Student: The target is a bacterial DUF6883 domain-containing protein: MLLPADARIAPEKITDYLLRPRDEHDKSRFLALAGYTVRDANRLEQDIRMQLLPLAAVHAGEDRYGWRYIIRGRLTGPNGRALSVLSVWMTEKATGVTKFITLYSDR

The starting nanobody, numbered sequentially along its chain, is: QVQLVESGGALVQPGGSLRLSCAASGFTSSFDTDRWYRQAPGKEREWVAGIVSFLGIIKYEDSVKGRFTISRDDARNTVYLQMNSLKPEDTAVYYCAKEVHYDDDAPYEYWGQGTQVTVSS

The predicted pose of the binder on its target:
Amino acid sequence: MLLPADARIAPEKITDYLLRPRDEHDKSRFLALAGYTVRDANRLEQDIRMQLLPLAAVHAGEDRYGWRYIIRGRLTGPNGRALSVLSVWMTEKATGVTKFITLYSDR
Amino acid sequence: QVQLVESGGALVQPGGSLRLSCAASGFTSSFDTDRWYRQAPGKEREWVAGIVSFLGIIKYEDSVKGRFTISRDDARNTVYLQMNSLKPEDTAVYYCAKEVHYDDDAPYEYWGQGTQVTVSS
Repeated sequence: MLLPADARIAPEKITDYLLRPRDEHDKSRFLALAGYTVRDANRLEQDIRMQLLPLAAVHAGEDRYGWRYIIRGRLTGPNGRALSVLSVWMTEKATGVTKFITLYSDR
Repeated sequence: QVQLVESGGALVQPGGSLRLSCAASGFTSSFDTDRWYRQAPGKEREWVAGIVSFLGIIKYEDSVKGRFTISRDDARNTVYLQMNSLKPEDTAVYYCAKEVHYDDDAPYEYWGQGTQVTVSS
């Protein structure tokens, strides 16, 4: 199935989580392999929207708050390197809004 | 009220086994990542094992691979660490942690109080 093209990717997820260095469970070092730095927040958001969101989504579960989906794909960054990525999305039951939650290396 | 409680730490002889438990309450998210960490006296806390339950992903620190097994009982909302072939080097306070993804915010990490594991003759 396909998720809505207007799914929400919150700027705070990009700047305060994905690109922020963390002592544990750091995403920024993985994303840096494709050339993403803190200066590339708009590029990363756009790349997630244009390269991952249009791909087929697989239903991954449901709870009282919403439906969970996984999109597997490749994410090509500013340096031309492509990463294999598993992205996690949710559609809220209360609002019908689909939003980006997180991503993992898909090895 | 969000809470993680570890249990099962004990004194054991080298080569022995223990099972640690981490009971979670007050959590409502299914996007959790559950992890075990340990901290030996005078050392930095180190990651031991992790499970991403809804993806079925399980990973271990190299020194515990083949000896430790992380698992989750969804019905009891409890994460386990089965520790076999214990060595004196495994002596530490063991902590469970849960990374919870909220709406638009960066995820938050919750920690238990720790449980002492001592491996000694």

How does it sit?

Tutor: Every structure and binding effect here is computed, not measured. The binder's Phe31 in CDR1, with Phe54 and Leu55 in CDR2, covers largely hydrophobic target strands. CDR3 lies against the target's helical Lys13 and Tyr17, while binder Arg35, Tyr37 and Glu99 meet a target loop bearing Arg22, Glu24 and His25. Each trial mutates the incumbent, the best design so far, and only improvements carry forward.

Student: Does Glu99 to Trp in CDR3 make a better or a worse binder?

Tutor: A worse one, by prediction. Glu99 forms a salt bridge with target Arg22 and rests against target His25. The variant cannot be placed reliably, so losing that charge pair is only a plausible cause.

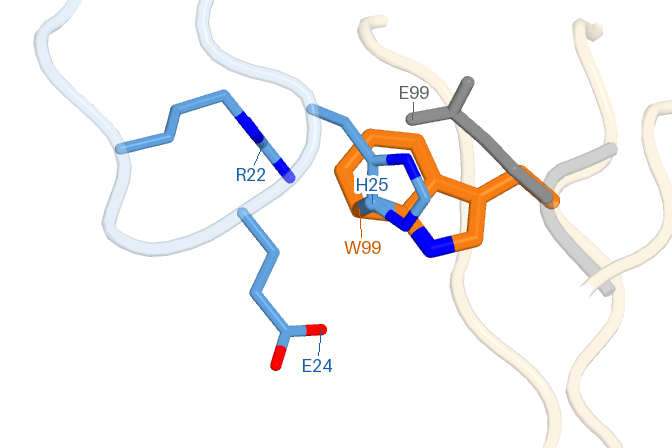
Glu99 to Trp near target Arg22, Glu24 and His25, with the old side chain gray, the new orange and target residues blue. These views use one predicted model apiece and draw its polar contacts as dashes; some don't hold up in repeat predictions, and the text doesn't count them.

Student: Up, down or flat: binding after Phe31 to Tyr?

Tutor: Predicted flat. Phe31 contacts target Arg68, Val88, Met90 and Ile101. Tyrosine meets target Ile101 and Thr102 and hydrogen-bonds to Tyr104, but some CDR3 contacts disappear, perhaps offsetting that gain.

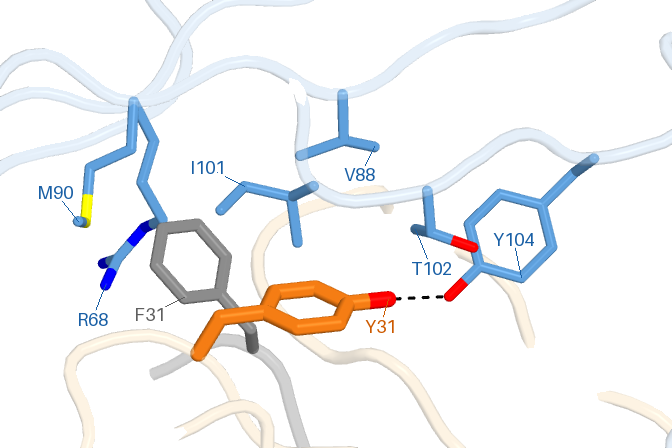
Phe31 to Tyr among target Arg68, Ile101, Thr102 and Tyr104.

Student: Does the Phe31 to Gln variant bind more tightly than the incumbent?

Tutor: No, about as tightly in the model. Glutamine gives up the ring's packing and only grazes target Arg68, suggesting that an aromatic is dispensable here. Phe31 stays.

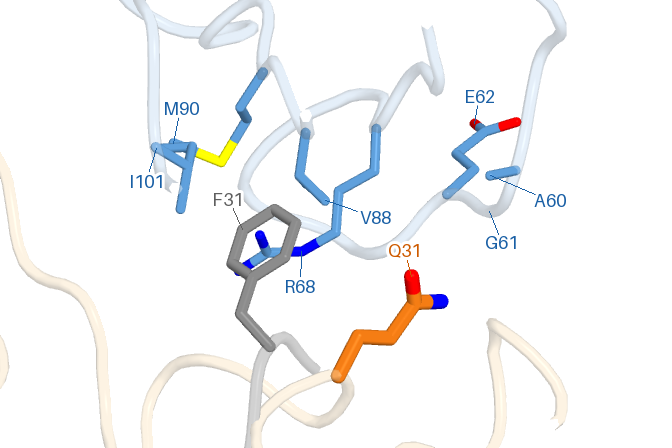
Phe31 to Gln near target Arg68, Val88, Met90 and Ile101.

Student: Is the binder better or worse with Asp104 to Ile in CDR3?

Tutor: Predicted worse. Asp104 lies against target Arg8 and Ala10, forming a salt bridge with the arginine. Isoleucine cannot pair with that charge, which may matter, though the variant's placement is uncertain.

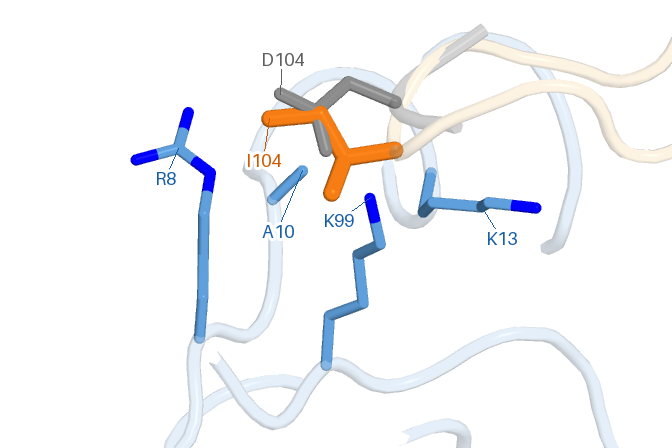
Asp104 to Ile near target Arg8, Ala10, Lys13 and Lys99.

Student: Up, down or flat after Thr33 to Tyr in CDR1 plus His101 to Leu in CDR3?

Tutor: Predicted binding goes down. Thr33 only brushes target Tyr104, whereas His101 nestles against target Tyr17, Ile101 and Thr102. No dependable pose emerges, and neither mutation can be blamed alone.

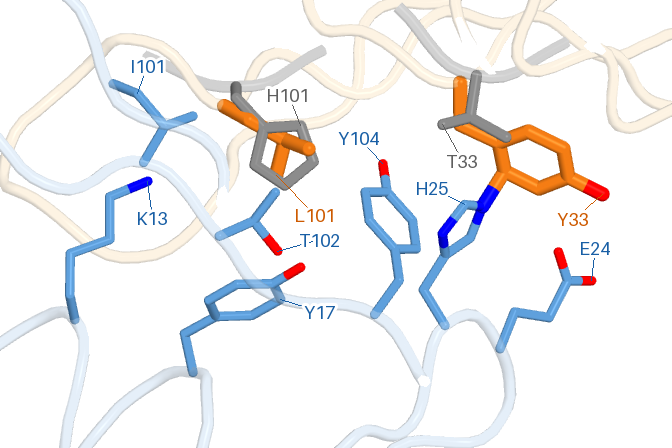
Thr33 to Tyr and His101 to Leu near target Tyr17, Ile101, Thr102 and Tyr104.

Student: Does His101 to Glu with Pro107 to Asp, both in CDR3, bind more tightly?

Tutor: No, far less tightly, by prediction. Both original rings lean on target Tyr17. Two acids probably suit that aromatic surface poorly, but there is no trustworthy structure to show it.

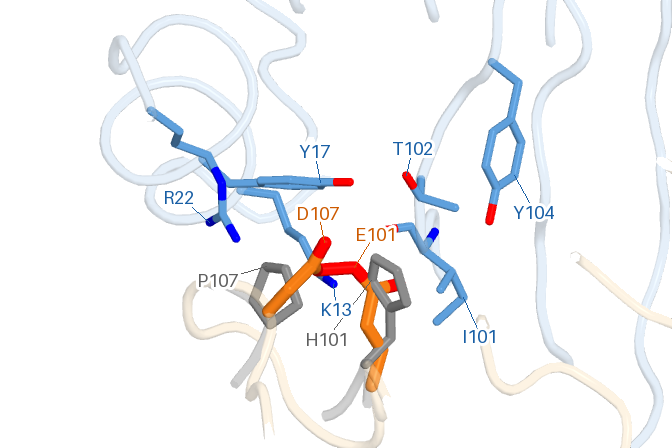
His101 to Glu and Pro107 to Asp, overlaid on the earlier design's pose, near target Tyr17, Arg22 and Ile101.

Student: Better or worse with Val52 to Phe in CDR2?

Tutor: Predicted worse. Valine just reaches target Tyr104. A bulky ring might crowd that spot, although the variant's binding position is unresolved.

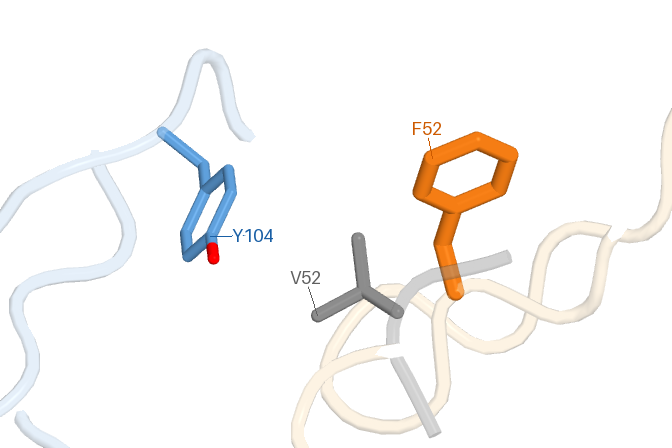
Val52 to Phe beside target Tyr104.

Student: Up, down or flat after Asp103 to Pro in CDR3?

Tutor: Predicted binding goes far up, making this the incumbent. Aspartate pairs with target Lys99 but sits near the target's negative Glu92. Proline packs against both and against target Met90. It plausibly relieves repulsion and stiffens the loop, outweighing the lost salt bridge. Elsewhere, binder Trp47 reaches target His25, while binder Tyr37 releases target Glu24.

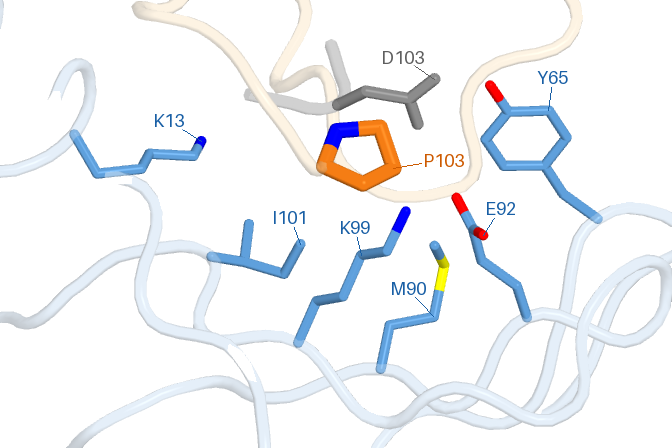
Asp103 to Pro near target Met90, Glu92 and Lys99.

Student: Does His101 to Phe with Pro103 to Ile bind more tightly than this incumbent?

Tutor: No, far less tightly in the model. Both replacements keep the same target neighbors, so their contacts do not explain the drop. Histidine's polarity or proline's rigidity may matter, as may the hydrogen bond lost between binder Ser30 and target Arg68.

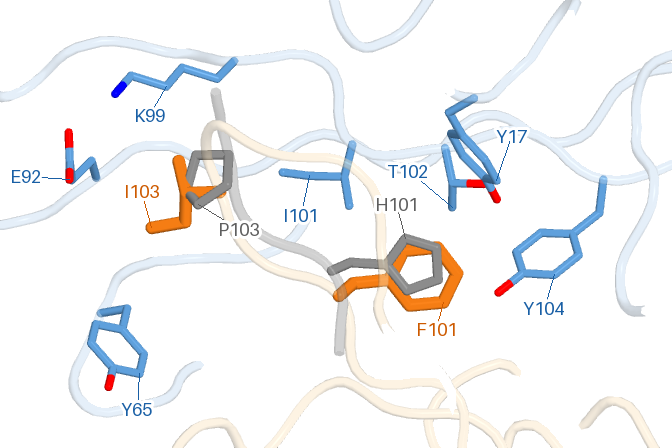
His101 to Phe and Pro103 to Ile near target Tyr17, Glu92, Lys99 and Ile101.

Student: Does Pro107 to Glu make a better or a worse binder?

Tutor: Predicted far worse. Glutamate still touches target Tyr17 and adds salt bridges to target Lys13 and Arg22, but the nanobody shifts. The new charge pairs apparently cannot replace proline's fit or its restraint on the loop.

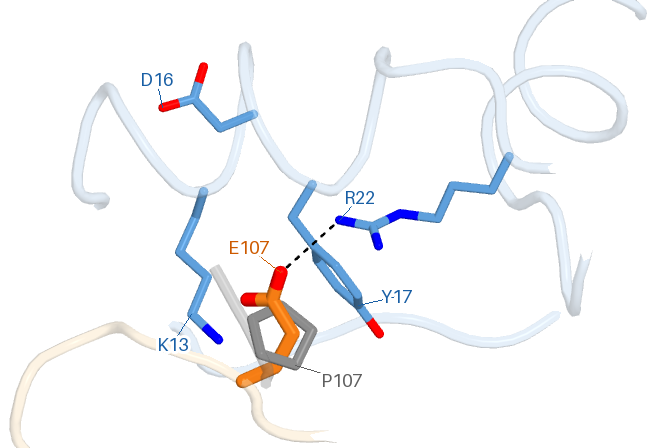
Pro107 to Glu near target Lys13, Tyr17 and Arg22.

Student: Up, down or flat after His101 to Glu with Pro103 to Asp?

Tutor: Far down, by prediction, and the pose moves. Glu101 keeps target Ile101 and Thr102 and gains a backbone hydrogen bond with Arg68, but leaves Tyr17. Asp103 trades proline's packing for a backbone hydrogen bond with target Lys13. Either loss could contribute.

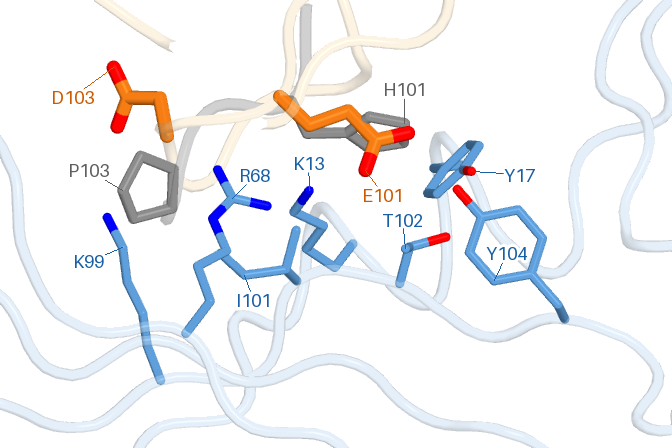
His101 to Glu and Pro103 to Asp near target Lys13, Tyr17, Arg68 and Ile101.

Student: Does Thr33 to Pro with Asp105 to His in CDR3 bind more tightly?

Tutor: Yes, more tightly in the model, and both join the incumbent. Pro33, like threonine, only skims target Tyr104. His105 lightly touches target Glu12 and Lys13, where aspartate has a backbone hydrogen bond with Lys13. Binder Phe27 gains target Tyr65, and binder Phe31 moves toward target Gly61 and Glu62. A resettled CDR1 or one less acid near target Glu12 might help, but the effects cannot be separated.

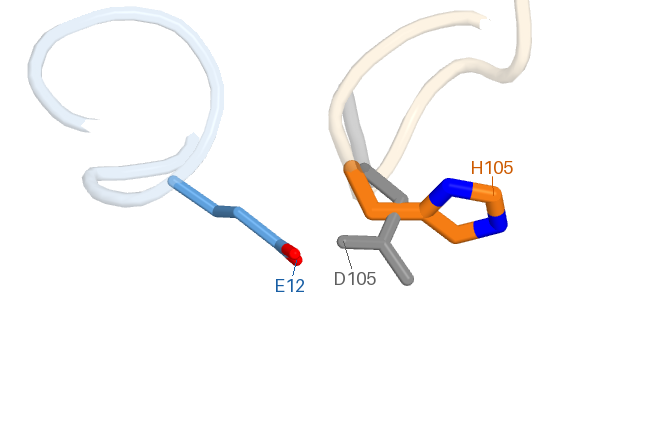
Asp105 to His beside target Glu12.

Student: Better or worse with Arg35 to His in CDR1?

Tutor: Predicted better, so it carries forward. Both residues pack against target His25 and hydrogen-bond to it, but arginine puts a positive charge near target Arg22. A mostly neutral ring probably preserves the fit without that repulsion. The gain comes despite binder Glu99 losing its salt bridge to target Arg22.

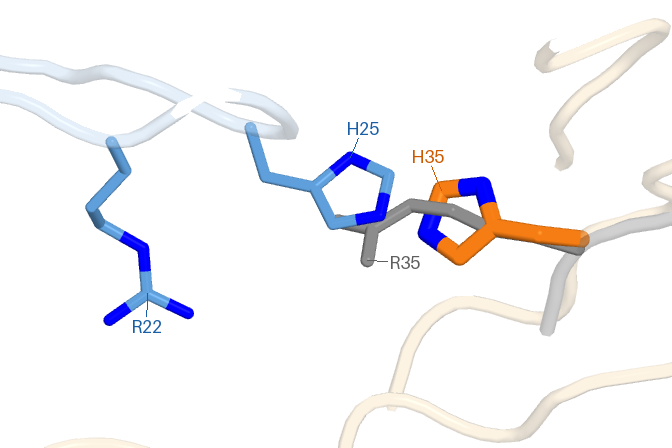
Arg35 to His near target Arg22 and His25.

Student: Up, down or flat after His35 to Asn?

Tutor: Predicted binding goes far down. Asparagine keeps both kinds of contact with target His25, so these leave the loss unexplained. Being neutral and polar seems insufficient; histidine's ring shape may count too.

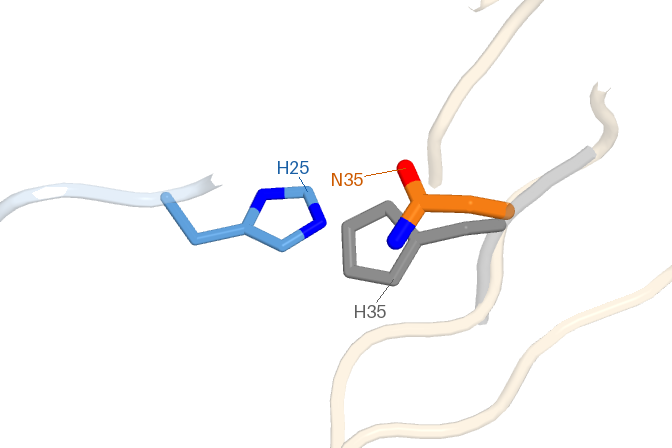
His35 to Asn beside target His25.

Student: Does the Pro107 to Gly variant bind more tightly?

Tutor: No, far less tightly, by prediction. Glycine loses the packing against target Tyr17 and scarcely reaches target Arg22. Since glutamate keeps that tyrosine contact and also fares badly, proline probably supplies loop shape as well as surface.

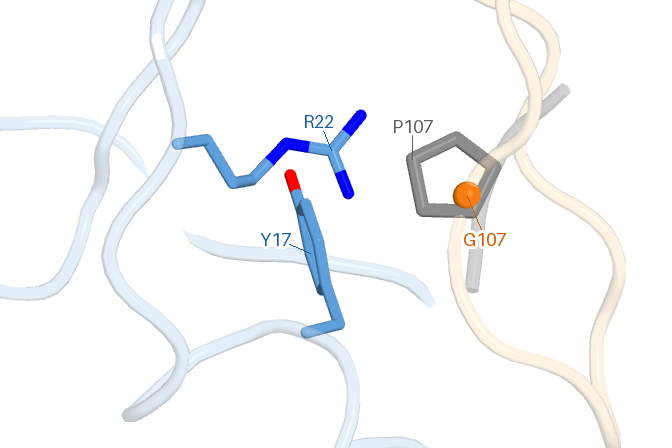
Pro107 to Gly near target Tyr17 and Arg22.

Student: Is the binder better or worse with Glu99 to Lys?

Tutor: Predicted far worse. Glutamate's contact with target His25 disappears, and lysine brings a positive charge close to target Arg22. Repulsion is a likely cause, echoing arginine at binder position 35.

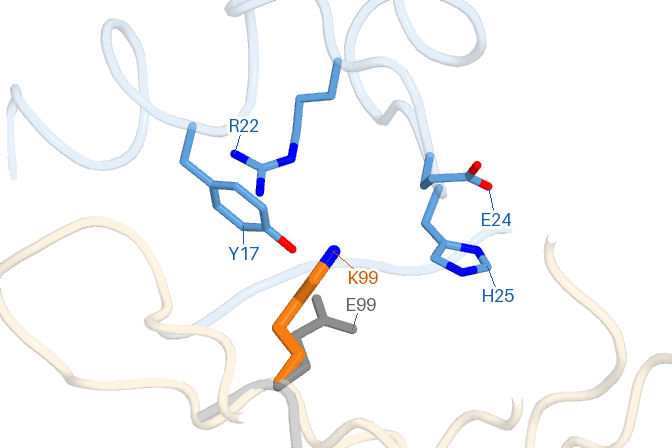
Glu99 to Lys near target Arg22, Glu24 and His25.

Student: Up, down or flat after His101 to Thr?

Tutor: Down in the model. Threonine keeps target Ile101 and hydrogen-bonds to target Arg68, but loses Tyr17 and Thr102. This trial isolates binder position 101 and suggests that histidine's reach between helix and strand is useful.

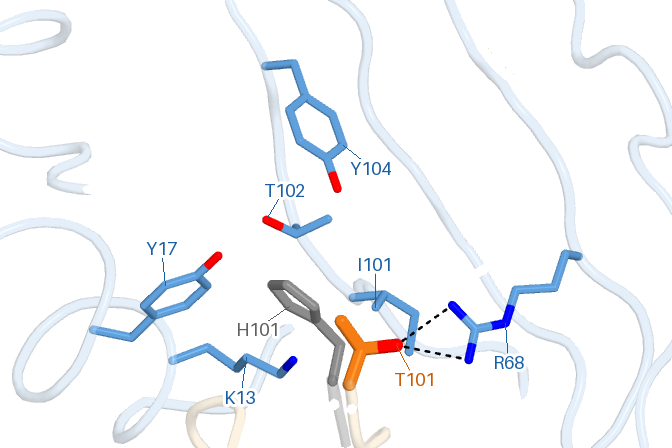
His101 to Thr near target Tyr17, Arg68, Ile101 and Thr102.

Student: Does Phe54 to Arg with Asp104 to Ala bind more tightly than the incumbent?

Tutor: No, less tightly, by prediction. Phe54 covers target Ala60, Ile70 and Val88, whereas arginine offers a hydrogen bond to the Ala60 backbone. Asp104 by now pairs with target Lys99, while alanine merely brushes target Lys13. Binder Leu55 also loses packing. Reduced hydrophobic cover and the missing salt bridge could each contribute.

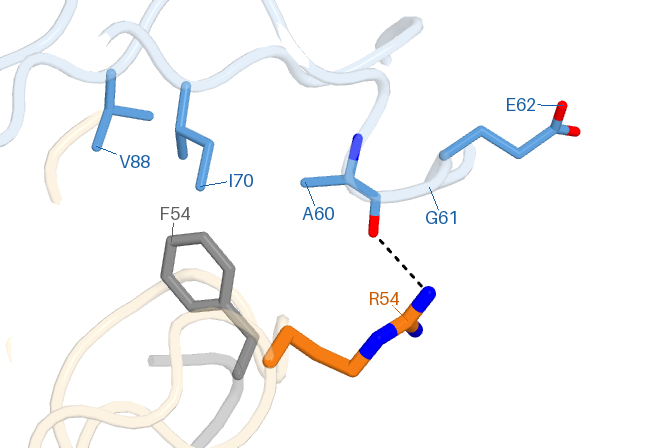
Phe54 to Arg near target Ala60, Ile70 and Val88.

Student: Which design ranks best overall?

Tutor: The one with Thr33 to Pro, Arg35 to His, Asp103 to Pro and Asp105 to His. It is predicted to bind far better than the start, with a confidently modelled interface: QVQLVESGGALVQPGGSLRLSCAASGFTSSFDPDHWYRQAPGKEREWVAGIVSFLGIIKYEDSVKGRFTISRDDARNTVYLQMNSLKPEDTAVYYCAKEVHYPDHAPYEYWGQGTQVTVSS

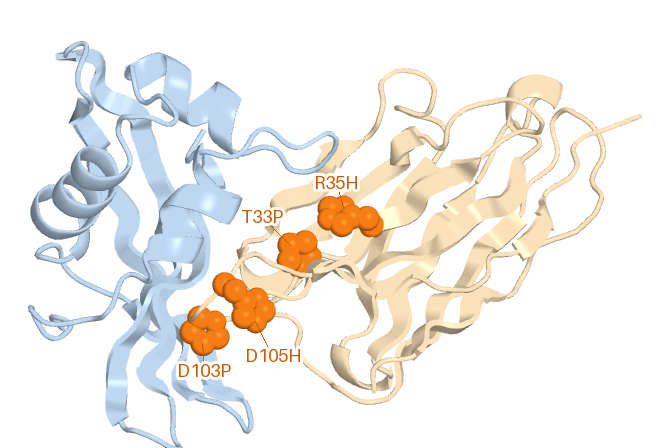
The final complex, with the target pale blue, the binder pale orange and side chains differing from the start as orange spheres.

Student: What does this target want from a binder?

Tutor: The predictions favor a CDR3 with His101 and Pro107 against target Tyr17, and Pro103 against target Met90, Lys99 and Ile101. They favor binder His35 and Glu99 beside target His25, and an acid at 104 within reach of a target positive charge. Binder Phe54 and Leu55 supply hydrophobic cover for the strands, though neither is tested alone, and Pro33 and His105 are supported only as a pair. Binder position 31 tolerates tyrosine or glutamine.

They disfavor positive charge near target Arg22, bulky aromatics at binder positions 52 and 99, and acids replacing the CDR3 prolines, even where a salt bridge is on offer.